Nanobody variants against a DUF4440 domain-containing protein

The target was a DUF4440 domain-containing protein from Bacteroidota.

Target sequence: MKKLSISLFIFLLSRITICAQTDPREAELRRMENIEREATMRGDSAVLFGKIWSNEMVVNTPANRVGTVEGTKMQLRTGNLAYASFVRNIEKITFNDNIALVMGEEITKPQQHQQHTGKTVTRRFTNIWKYANNQWFMIGRQATIVKVE

Starting nanobody, numbered sequentially along the chain: EVQLVESGGRLVRTGGSLRLSCAASGYDSIFAQYGWFRQAPGKEREVVAAIQDFFDLTWYADSVKGRFTISRDNAKNTVYLQMNSLKPEDTAVYYCARRDGFGSMSLDPKEYDYWGQGTQVTVSS

This is the structural model for those sequences.
């Protein structure tokens, strides 16, 4: 009993040490996440559709709708800012081969003339990235509103 | 090709309720923005409510806020306008419209690319 408890404690310490090691791709994923956040805030559809979002991208939106950007010949319209402010707090990045999962929270303040104007909207998010053709593309996203205050 | 078909317009009494439907078909997009517009006799077409999925946004004109609710049924690809506490001033032809775009919603009818043929709502005393 006592000897088994000591072995479990040593095993937990070893896992903590291993978890402290950072995948060398993490810095690039954090950069890509910030580019996507900034483009989203600016309404920069050329960056999003041209450099960030895969044509295969699937989104589970805050409106509780699953949809795609599939093959659309969307006329890119420069939009006004969707948000007065947008903070993305990344809590976890994990890698599985050429796939990266990024999870955390987003804190937004909507622009005028929108639902929740004057309030702070908190969302939980998951972004899924795929490495192909020497770059990372977002292939999936979920964002769910969990608080409005 | 995107097509919009409104239904549900009819005669109702003051204080009554009515739900309009806008059945959307054709290409779907998470960047679709839907609006309900209305045009009363002798007046210009005005925006009543709008909805967008990507940012989870809705908007209402001051004249209908608290009485009307825009919503979407994802399974049926249908946009609704629930109208409560109806007034004679709400009498109009109601149009469903769609635009595809990124960013803030547009409230300008000229920015909408697809339109239904309209459904008449008449509110009597």
């Amino acid at each position: 009993m006592k000897k088994l408890s000591i072995s479990l404690f040593i095993f937990l310490l070893s896992r903590i040490t291993i978890c402290a090691q950072t995948d060398p791709r993490e810095a690039e994923l954090r950069r890509m996440e910030n580019i996507e956040r900034e483009a989203t805030m600016r309404g920069d559809s050329a960056v999003l559709f041209g450099k960030i979002w895969s044509n295969e991208m699937v989104v589970n939106t805050p409106a509780n709708r699953v949809g795609t950007v599939e093959g659309t010949k969307m006329q890119l319209r420069t939009g006004n800012l969707a948000y007065a402010s947008f903070v993305r707090n990344i809590e976890k990045i994990t890698f599985n081969d050429n796939i990266a999962l990024v999870m955390g929270e987003e804190i937004t303040k909507p622009q005028q003339h929108q639902q929740h104007t004057g309030k702070t909207v908190t969302r939980r998010f998951t972004n899924i990235w795929k490495y192909a053709n020497n770059q990372w593309f977002m292939i999936g996203r979920q964002a769910t509103i969990v608080k409005v205050e | 090709e995107v097509q919009l078909v409104e239904s549900g317009g009819r005669l109702v009494r003051t204080g009554g309720s009515l739900r309009l439907s806008c059945a959307a078909s054709g290409y779907d997009s998470i960047f679709a923005q839907y609006g309900w517009f209305r045009q009363a006799p002798g007046k210009e077409r005005e925006v009543v409510a709008a909805i967008q999925d990507f940012f989870d946004l809705t908007w209402y004109a001051d004249s209908v806020k608290g009485r009307f609710t825009i919503s979407r049924d994802n399974a049926k690809n249908t946009v609704y306008l629930q109208m409560n506490s109806l007034k004679p001033e709400d009498t109009a032809v109601y149009y469903c419209a769609r635009r595809d775009g990124f960013g803030s919603m547009s409230l300008d009818p000229k920015e909408y690319d697809y339109w239904g043929q309209g459904t008449q709502v008449t509110v009597s005393s």

All structures and effects were computed rather than measured, with each outcome drawn from a comparison of modelled interfaces.

Trial 1 combined Ile30Thr in CDR1 with Arg99Glu in CDR3. Ile30 had packed against target Val59, Thr61 and Gly67, while Arg99 lay near the like charge of target Arg77. Predicted affinity decreased. The variant could not be placed reliably. A smaller, polar residue at position 30 may have covered the target strands poorly, but neither substitution was tested alone.

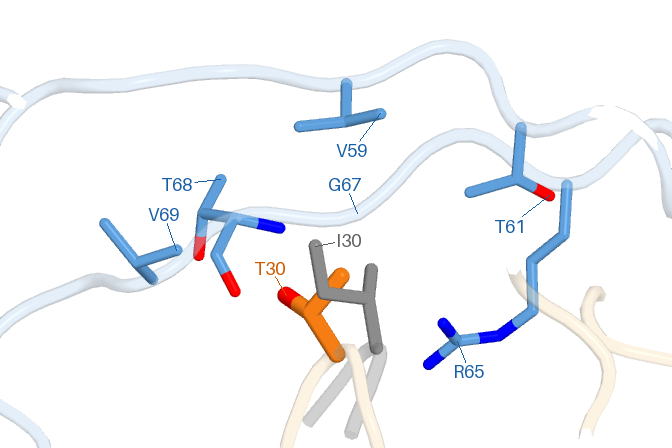
Ile30Thr overlaid on the parent's pose near target Val59, Thr61 and Gly67, with the old side chain gray, the new one orange and target residues blue. These views use one predicted model apiece and draw its polar contacts as dashes; the discussion ignores those that don't recur across predictions.

Trial 2 paired Phe31Val with Arg99Gly. Phe31 had rested against target Phe49, Trp53, Val69 and Met74, and Arg99 was beside target Arg77. The pair lowered predicted affinity and gave no dependable pose. Valine was plausibly too short to fill that hydrophobic patch, although glycine could also have loosened CDR3.

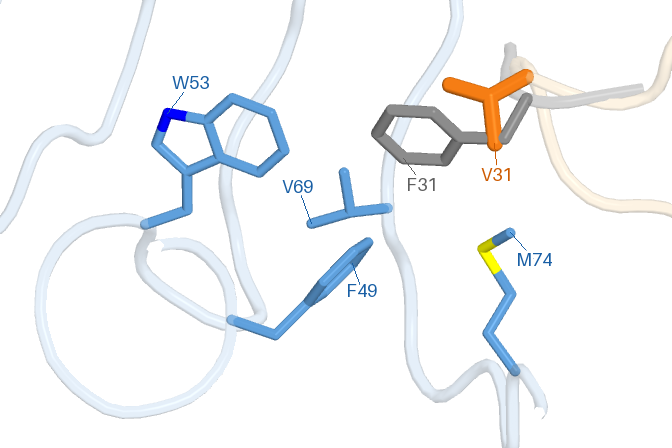
Phe31Val overlaid on the parent's pose, with target Phe49, Trp53, Val69 and Met74.

Trial 3 made Phe54Gln in CDR2, replacing a ring that touched target Trp53 and Val59. Predicted affinity was essentially unchanged, and the parent was retained. Gln54 only grazed target Pro62, but binder Asp28 and Ile30 gained backbone hydrogen bonds to target Thr68, and Ile30 reached target Val69. Either the ring contributed little or these gains offset its loss.

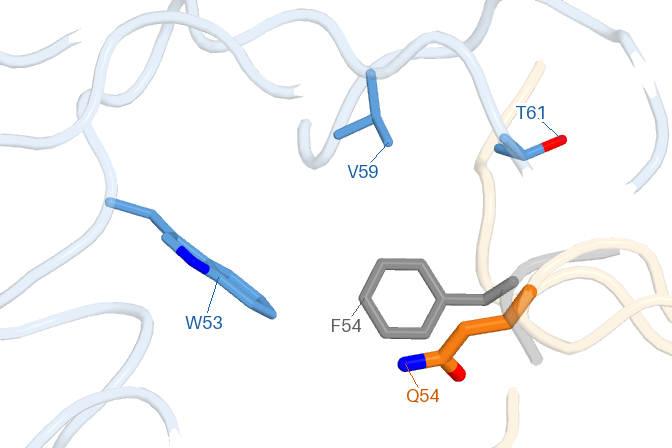
Phe54Gln beside target Trp53, Val59 and Thr61.

Trial 4 introduced Gly101Val in CDR3, where glycine had made only marginal contact with target Met74. Predicted affinity increased, and this variant became the parent. Val101 packed against target Arg77, suggesting that a small branched side chain supplied useful nonpolar surface along the arginine. It may also have stiffened the loop.

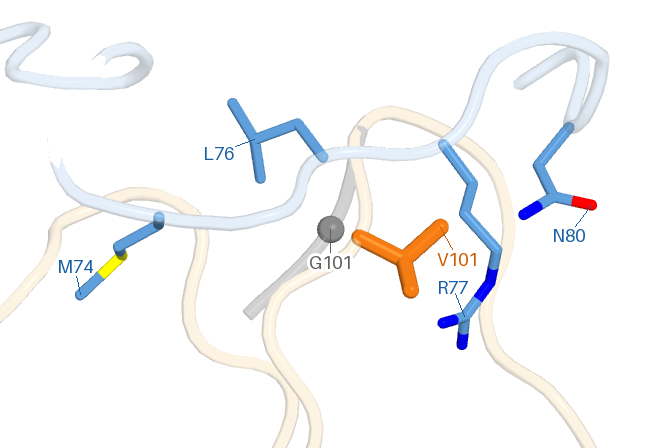
Gly101Val with target Met74, Leu76, Arg77 and Asn80.

Trial 5 tested Asp56Phe at a CDR2 position lying against target Pro62 and Ile145. With predicted affinity about level, the substitution was not kept. Phe56 retained both contacts and added target Ala63. Elsewhere, binder Ser104 gained a hydrogen bond to the backbone of target Asn80, and binder Phe102 lost target Thr40. The extra hydrophobic bulk apparently offered no net benefit.

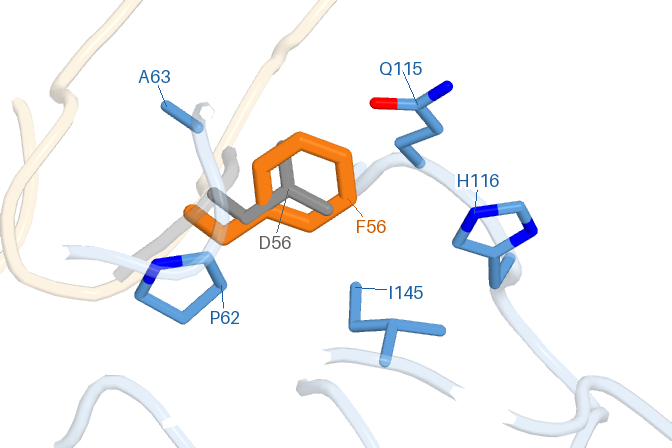
Asp56Phe near target Pro62, Ala63 and Ile145.

Trial 6 combined Asp56Glu and Leu57Asp. Asp56 had touched target Pro62 and Ile145, and Leu57 had leaned on target Gln114. Predicted affinity fell sharply, and no reliable pose emerged. Exchanging leucine's packing for a carboxylate next to another acid may have made the loop costly to bury, though the two effects could not be separated.

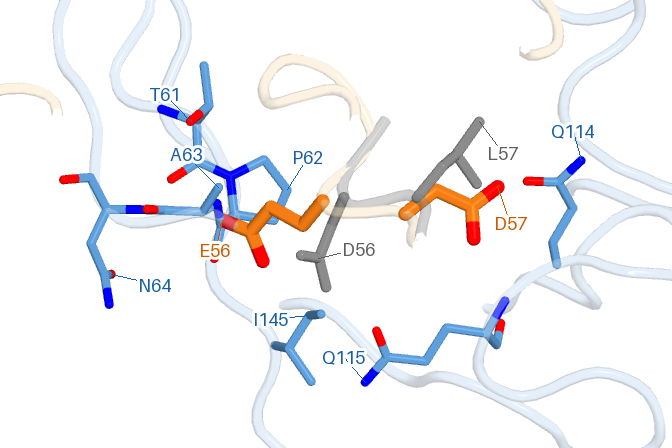
Asp56Glu and Leu57Asp overlaid on the parent's pose near target Pro62, Gln114 and Ile145.

Trial 7 made Met105Thr in CDR3, where methionine just brushed target Gln114. There was no appreciable change in predicted affinity, so the parent stayed. Thr105 had no consistent target contact, as would fit a position at the edge of the interface.

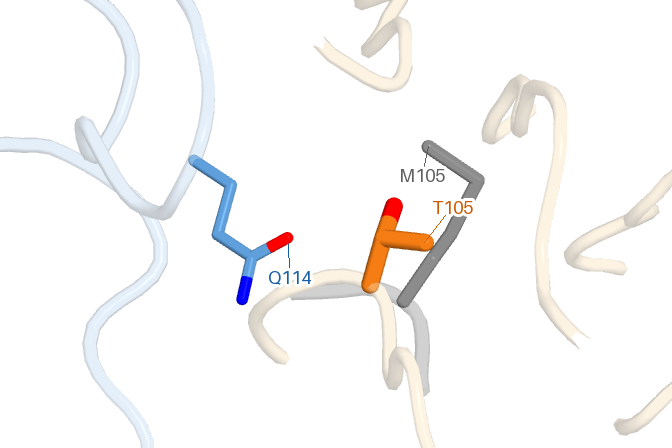
Met105Thr with target Gln114.

Trial 8 brought together Asp28Asn and Ser29Arg in CDR1. Both original residues had engaged target Arg65, Asp28 through a salt bridge and Ser29 through a backbone hydrogen bond. A large decrease in predicted affinity followed, and the binding pose was uncertain. Removing a negative charge while adding a positive one near Arg65 could have turned attraction into repulsion, and the new arginine's bulk may also have interfered.

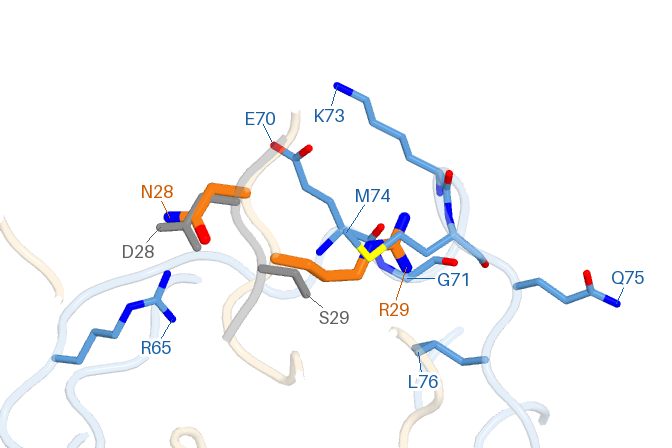
Asp28Asn and Ser29Arg overlaid on the parent's pose, with target Arg65, Glu70 and Met74.

Trial 9 paired Arg99Val with Asp100Tyr. Arg99 still sat close to target Arg77, and Asp100 scarcely reached target Gln75 and Leu76. Together they increased predicted affinity, and both were carried forward. Val99 packed against target Arg77, while Tyr100 lay on target Gln75 and Leu76 and formed a backbone-to-backbone hydrogen bond with Arg77. Binder Ser104 lost its hydrogen bond to target Leu81. Relief of charge repulsion and added packing were both plausible causes.

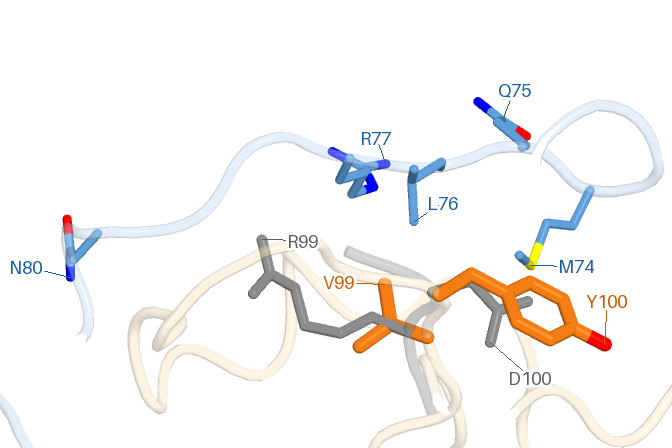
Arg99Val and Asp100Tyr beside target Gln75, Leu76 and Arg77.

Trial 10 made the reversion Tyr100Asp, removing the ring from target Gln75 and Leu76. Predicted affinity held steady, and the parent kept its tyrosine. Asp100 preserved the Leu76 contact and the backbone bond with target Arg77. Binder Asn74 gained a hydrogen bond to target Arg65, while binder Phe31 and Phe102 lost some packing. Since the ring proved dispensable, Arg99Val probably accounted for most of the preceding gain.

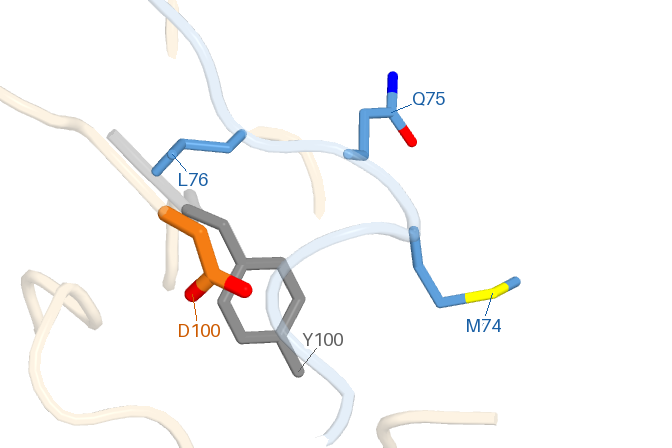
Tyr100Asp with target Met74, Gln75 and Leu76.

Trial 11 combined Tyr100Leu and Gly103Gln. Tyr100 had covered target Gln75 and Leu76, whereas Gly103 lightly touched target Gly79 and Asn80. Predicted affinity decreased greatly. Leu100 kept the same contacts that aspartate had kept. Gln103 hydrogen-bonded to the backbone of target Thr40 and packed against target Gly43 and Leu81. These contacts did not explain the decline; the loop may need glycine's size or flexibility at 103, but that substitution was not isolated.

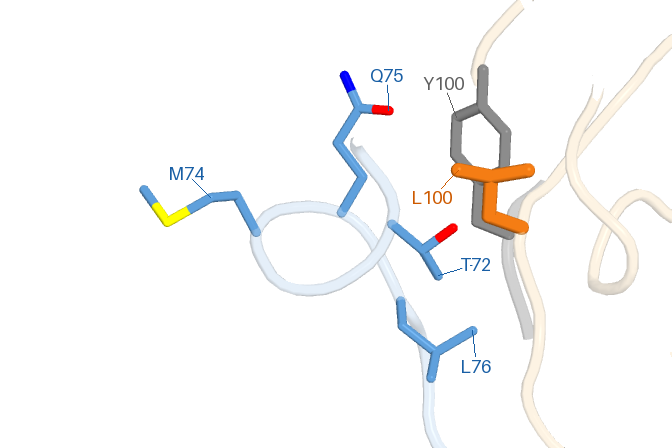
Tyr100Leu near target Thr72, Gln75 and Leu76.

Trial 12 tested Tyr100Glu, again replacing the ring against target Gln75 and Leu76. Predicted affinity probably decreased. Glu100 held on to Leu76 and the backbone bond with target Arg77. Binder Glu111 gained packing on Arg77 as Val101 lost it, and binder Phe102 lost target Ser45. Because aspartate had been tolerated, a shift of the loop seemed a likelier cause than negative charge alone.

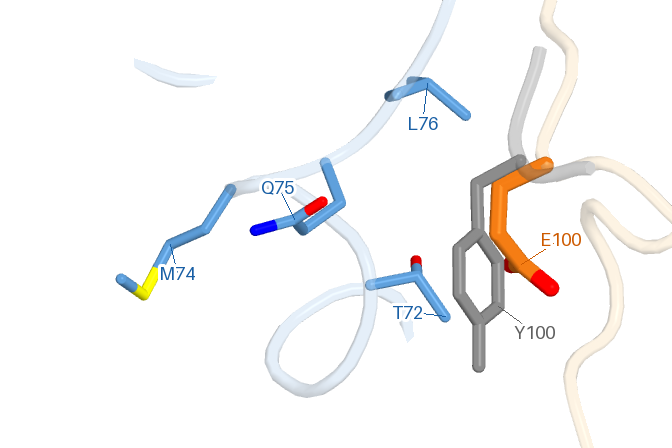
Tyr100Glu near target Thr72, Gln75 and Leu76.

Trial 13 joined Ser29Asp with Gly103Lys. Ser29 had only skimmed target Arg65 and Thr68, as Gly103 had target Gly79 and Asn80. The result was lower predicted affinity. Asp29 hydrogen-bonded to target Thr72 and, through its backbone, to Arg65, while Lys103 met target Thr78 and Gly79. Binder Phe55 traded target Ala82 and Tyr83 for Leu81, and binder Val101 lost target Arg77. Disturbed packing may have outweighed the new contacts.

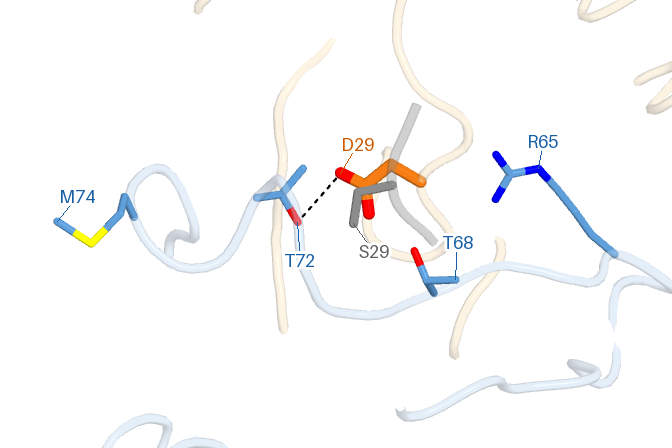
Ser29Asp with target Arg65, Thr68 and Thr72.

Trial 14 made Ser29Tyr alone, at the same light contact with target Arg65 and Thr68. Predicted affinity went down. Tyr29 made a backbone hydrogen bond to Arg65 and spread over target Val69, Glu70, Gly71 and Met74, but binder Ile30 lost target Thr61 and binder Phe102 lost target Thr40. Accommodating the ring may have pulled these residues from better positions.

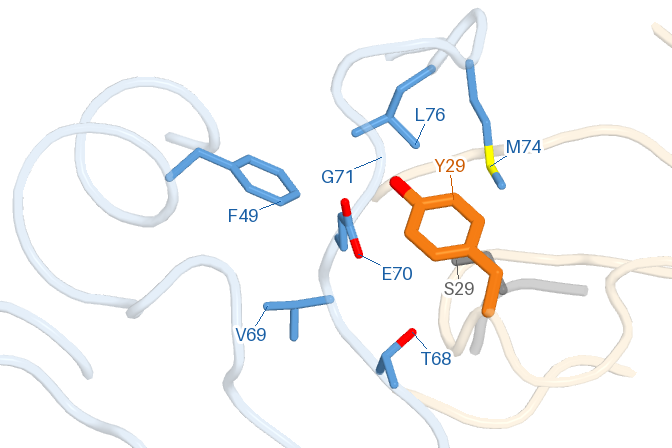
Ser29Tyr beside target Val69, Glu70, Gly71 and Met74.

Trial 15 paired Asp28Asn with Met105Val. Asp28 had formed the salt bridge with target Arg65, and Met105 had grazed target Asn80. Predicted affinity rose, making this variant the parent. Asn28 gave up the salt bridge and made a backbone hydrogen bond to target Thr68, while Val105 only brushed target Asn80 and His113. Binder Asn74 gained a hydrogen bond to the backbone of target Val66, and binder Glu111 a salt bridge with target Arg77. Better overall seating was a possible reason, with neither substitution individually credited. The result also cast suspicion on Ser29Arg in trial 8.

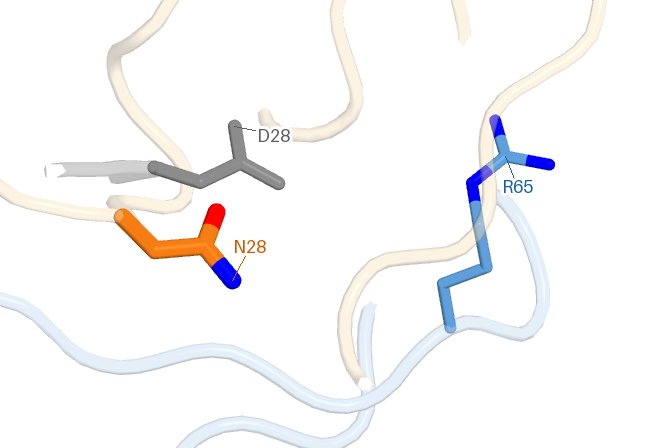
Asp28Asn with target Arg65.

Trial 16 combined Ser29His with Ile51Trp in CDR2. Ser29 had faint contacts with target Thr68, Val69 and Thr72, and Ile51 with target Arg65. Predicted affinity dropped steeply. His29 packed against Val69 and formed hydrogen bonds with target Arg65, Thr68 and Glu70, whereas Trp51 hardly reached target Ala63. Although other hydrogen bonds appeared, binder Asn28 and Ile30 lost their backbone bonds to target Thr68, and binder Asp53 lost its packing on Ala63. Either larger side chain could have displaced the loops.

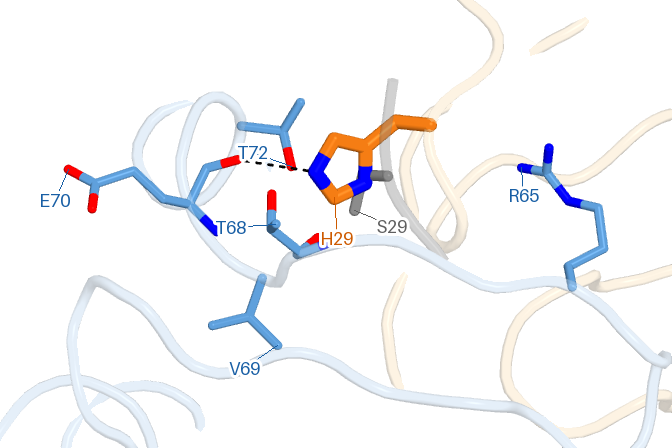
Ser29His near target Arg65, Thr68, Val69 and Glu70.

The best design came from trial 15 and carried Asp28Asn, Arg99Val, Asp100Tyr, Gly101Val and Met105Val. Its predicted affinity was far higher than that of the starting nanobody, and its interface was modelled with confidence.

Final sequence: EVQLVESGGRLVRTGGSLRLSCAASGYNSIFAQYGWFRQAPGKEREVVAAIQDFFDLTWYADSVKGRFTISRDNAKNTVYLQMNSLKPEDTAVYYCARVYVFGSVSLDPKEYDYWGQGTQVTVSS

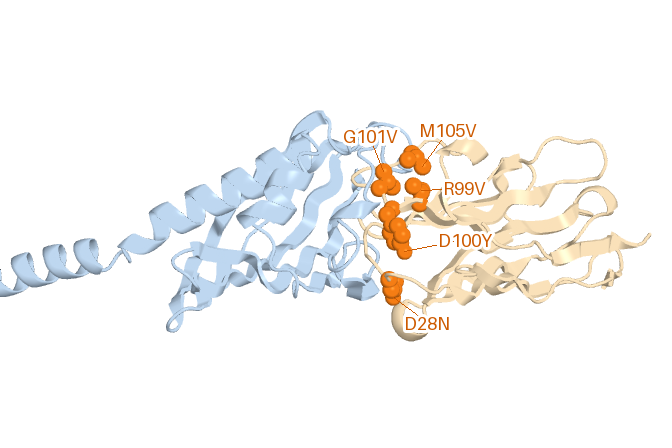
The final complex, with the target pale blue, the binder pale orange and side chains that differ from the start as orange spheres.

Against this target, the predictions favored hydrophobic packing secured by backbone hydrogen bonds. Binder Ile30 covered target Val59 and Thr61 and paired with the backbone of Thr68. Binder Phe31 and Phe102 met the patch around target Trp53, and binder Phe55 lay on target Ala82 and Tyr83. Target Arg77 was best served by small nonpolar side chains at binder positions 99 and 101, with a backbone bond from position 100, where tyrosine and aspartate fared alike. Binder Glu111 and Asp113 formed salt bridges with that arginine, as binder Asp53 did with target Arg65. These three acids, Phe55 and Phe102 were never varied, so their importance was inferred from contacts alone.

Binder positions 54, 56 and 105 tolerated the single substitutions tried. The predictions disfavored arginine at 99 and favored keeping Ser29 and Gly103 small. They also favored retaining Ile30, Phe31, Ile51 and Leu57, although the evidence for these residues and for Gly103 came only from paired substitutions. Larger side chains that added contacts while disturbing established ones generally lowered predicted affinity.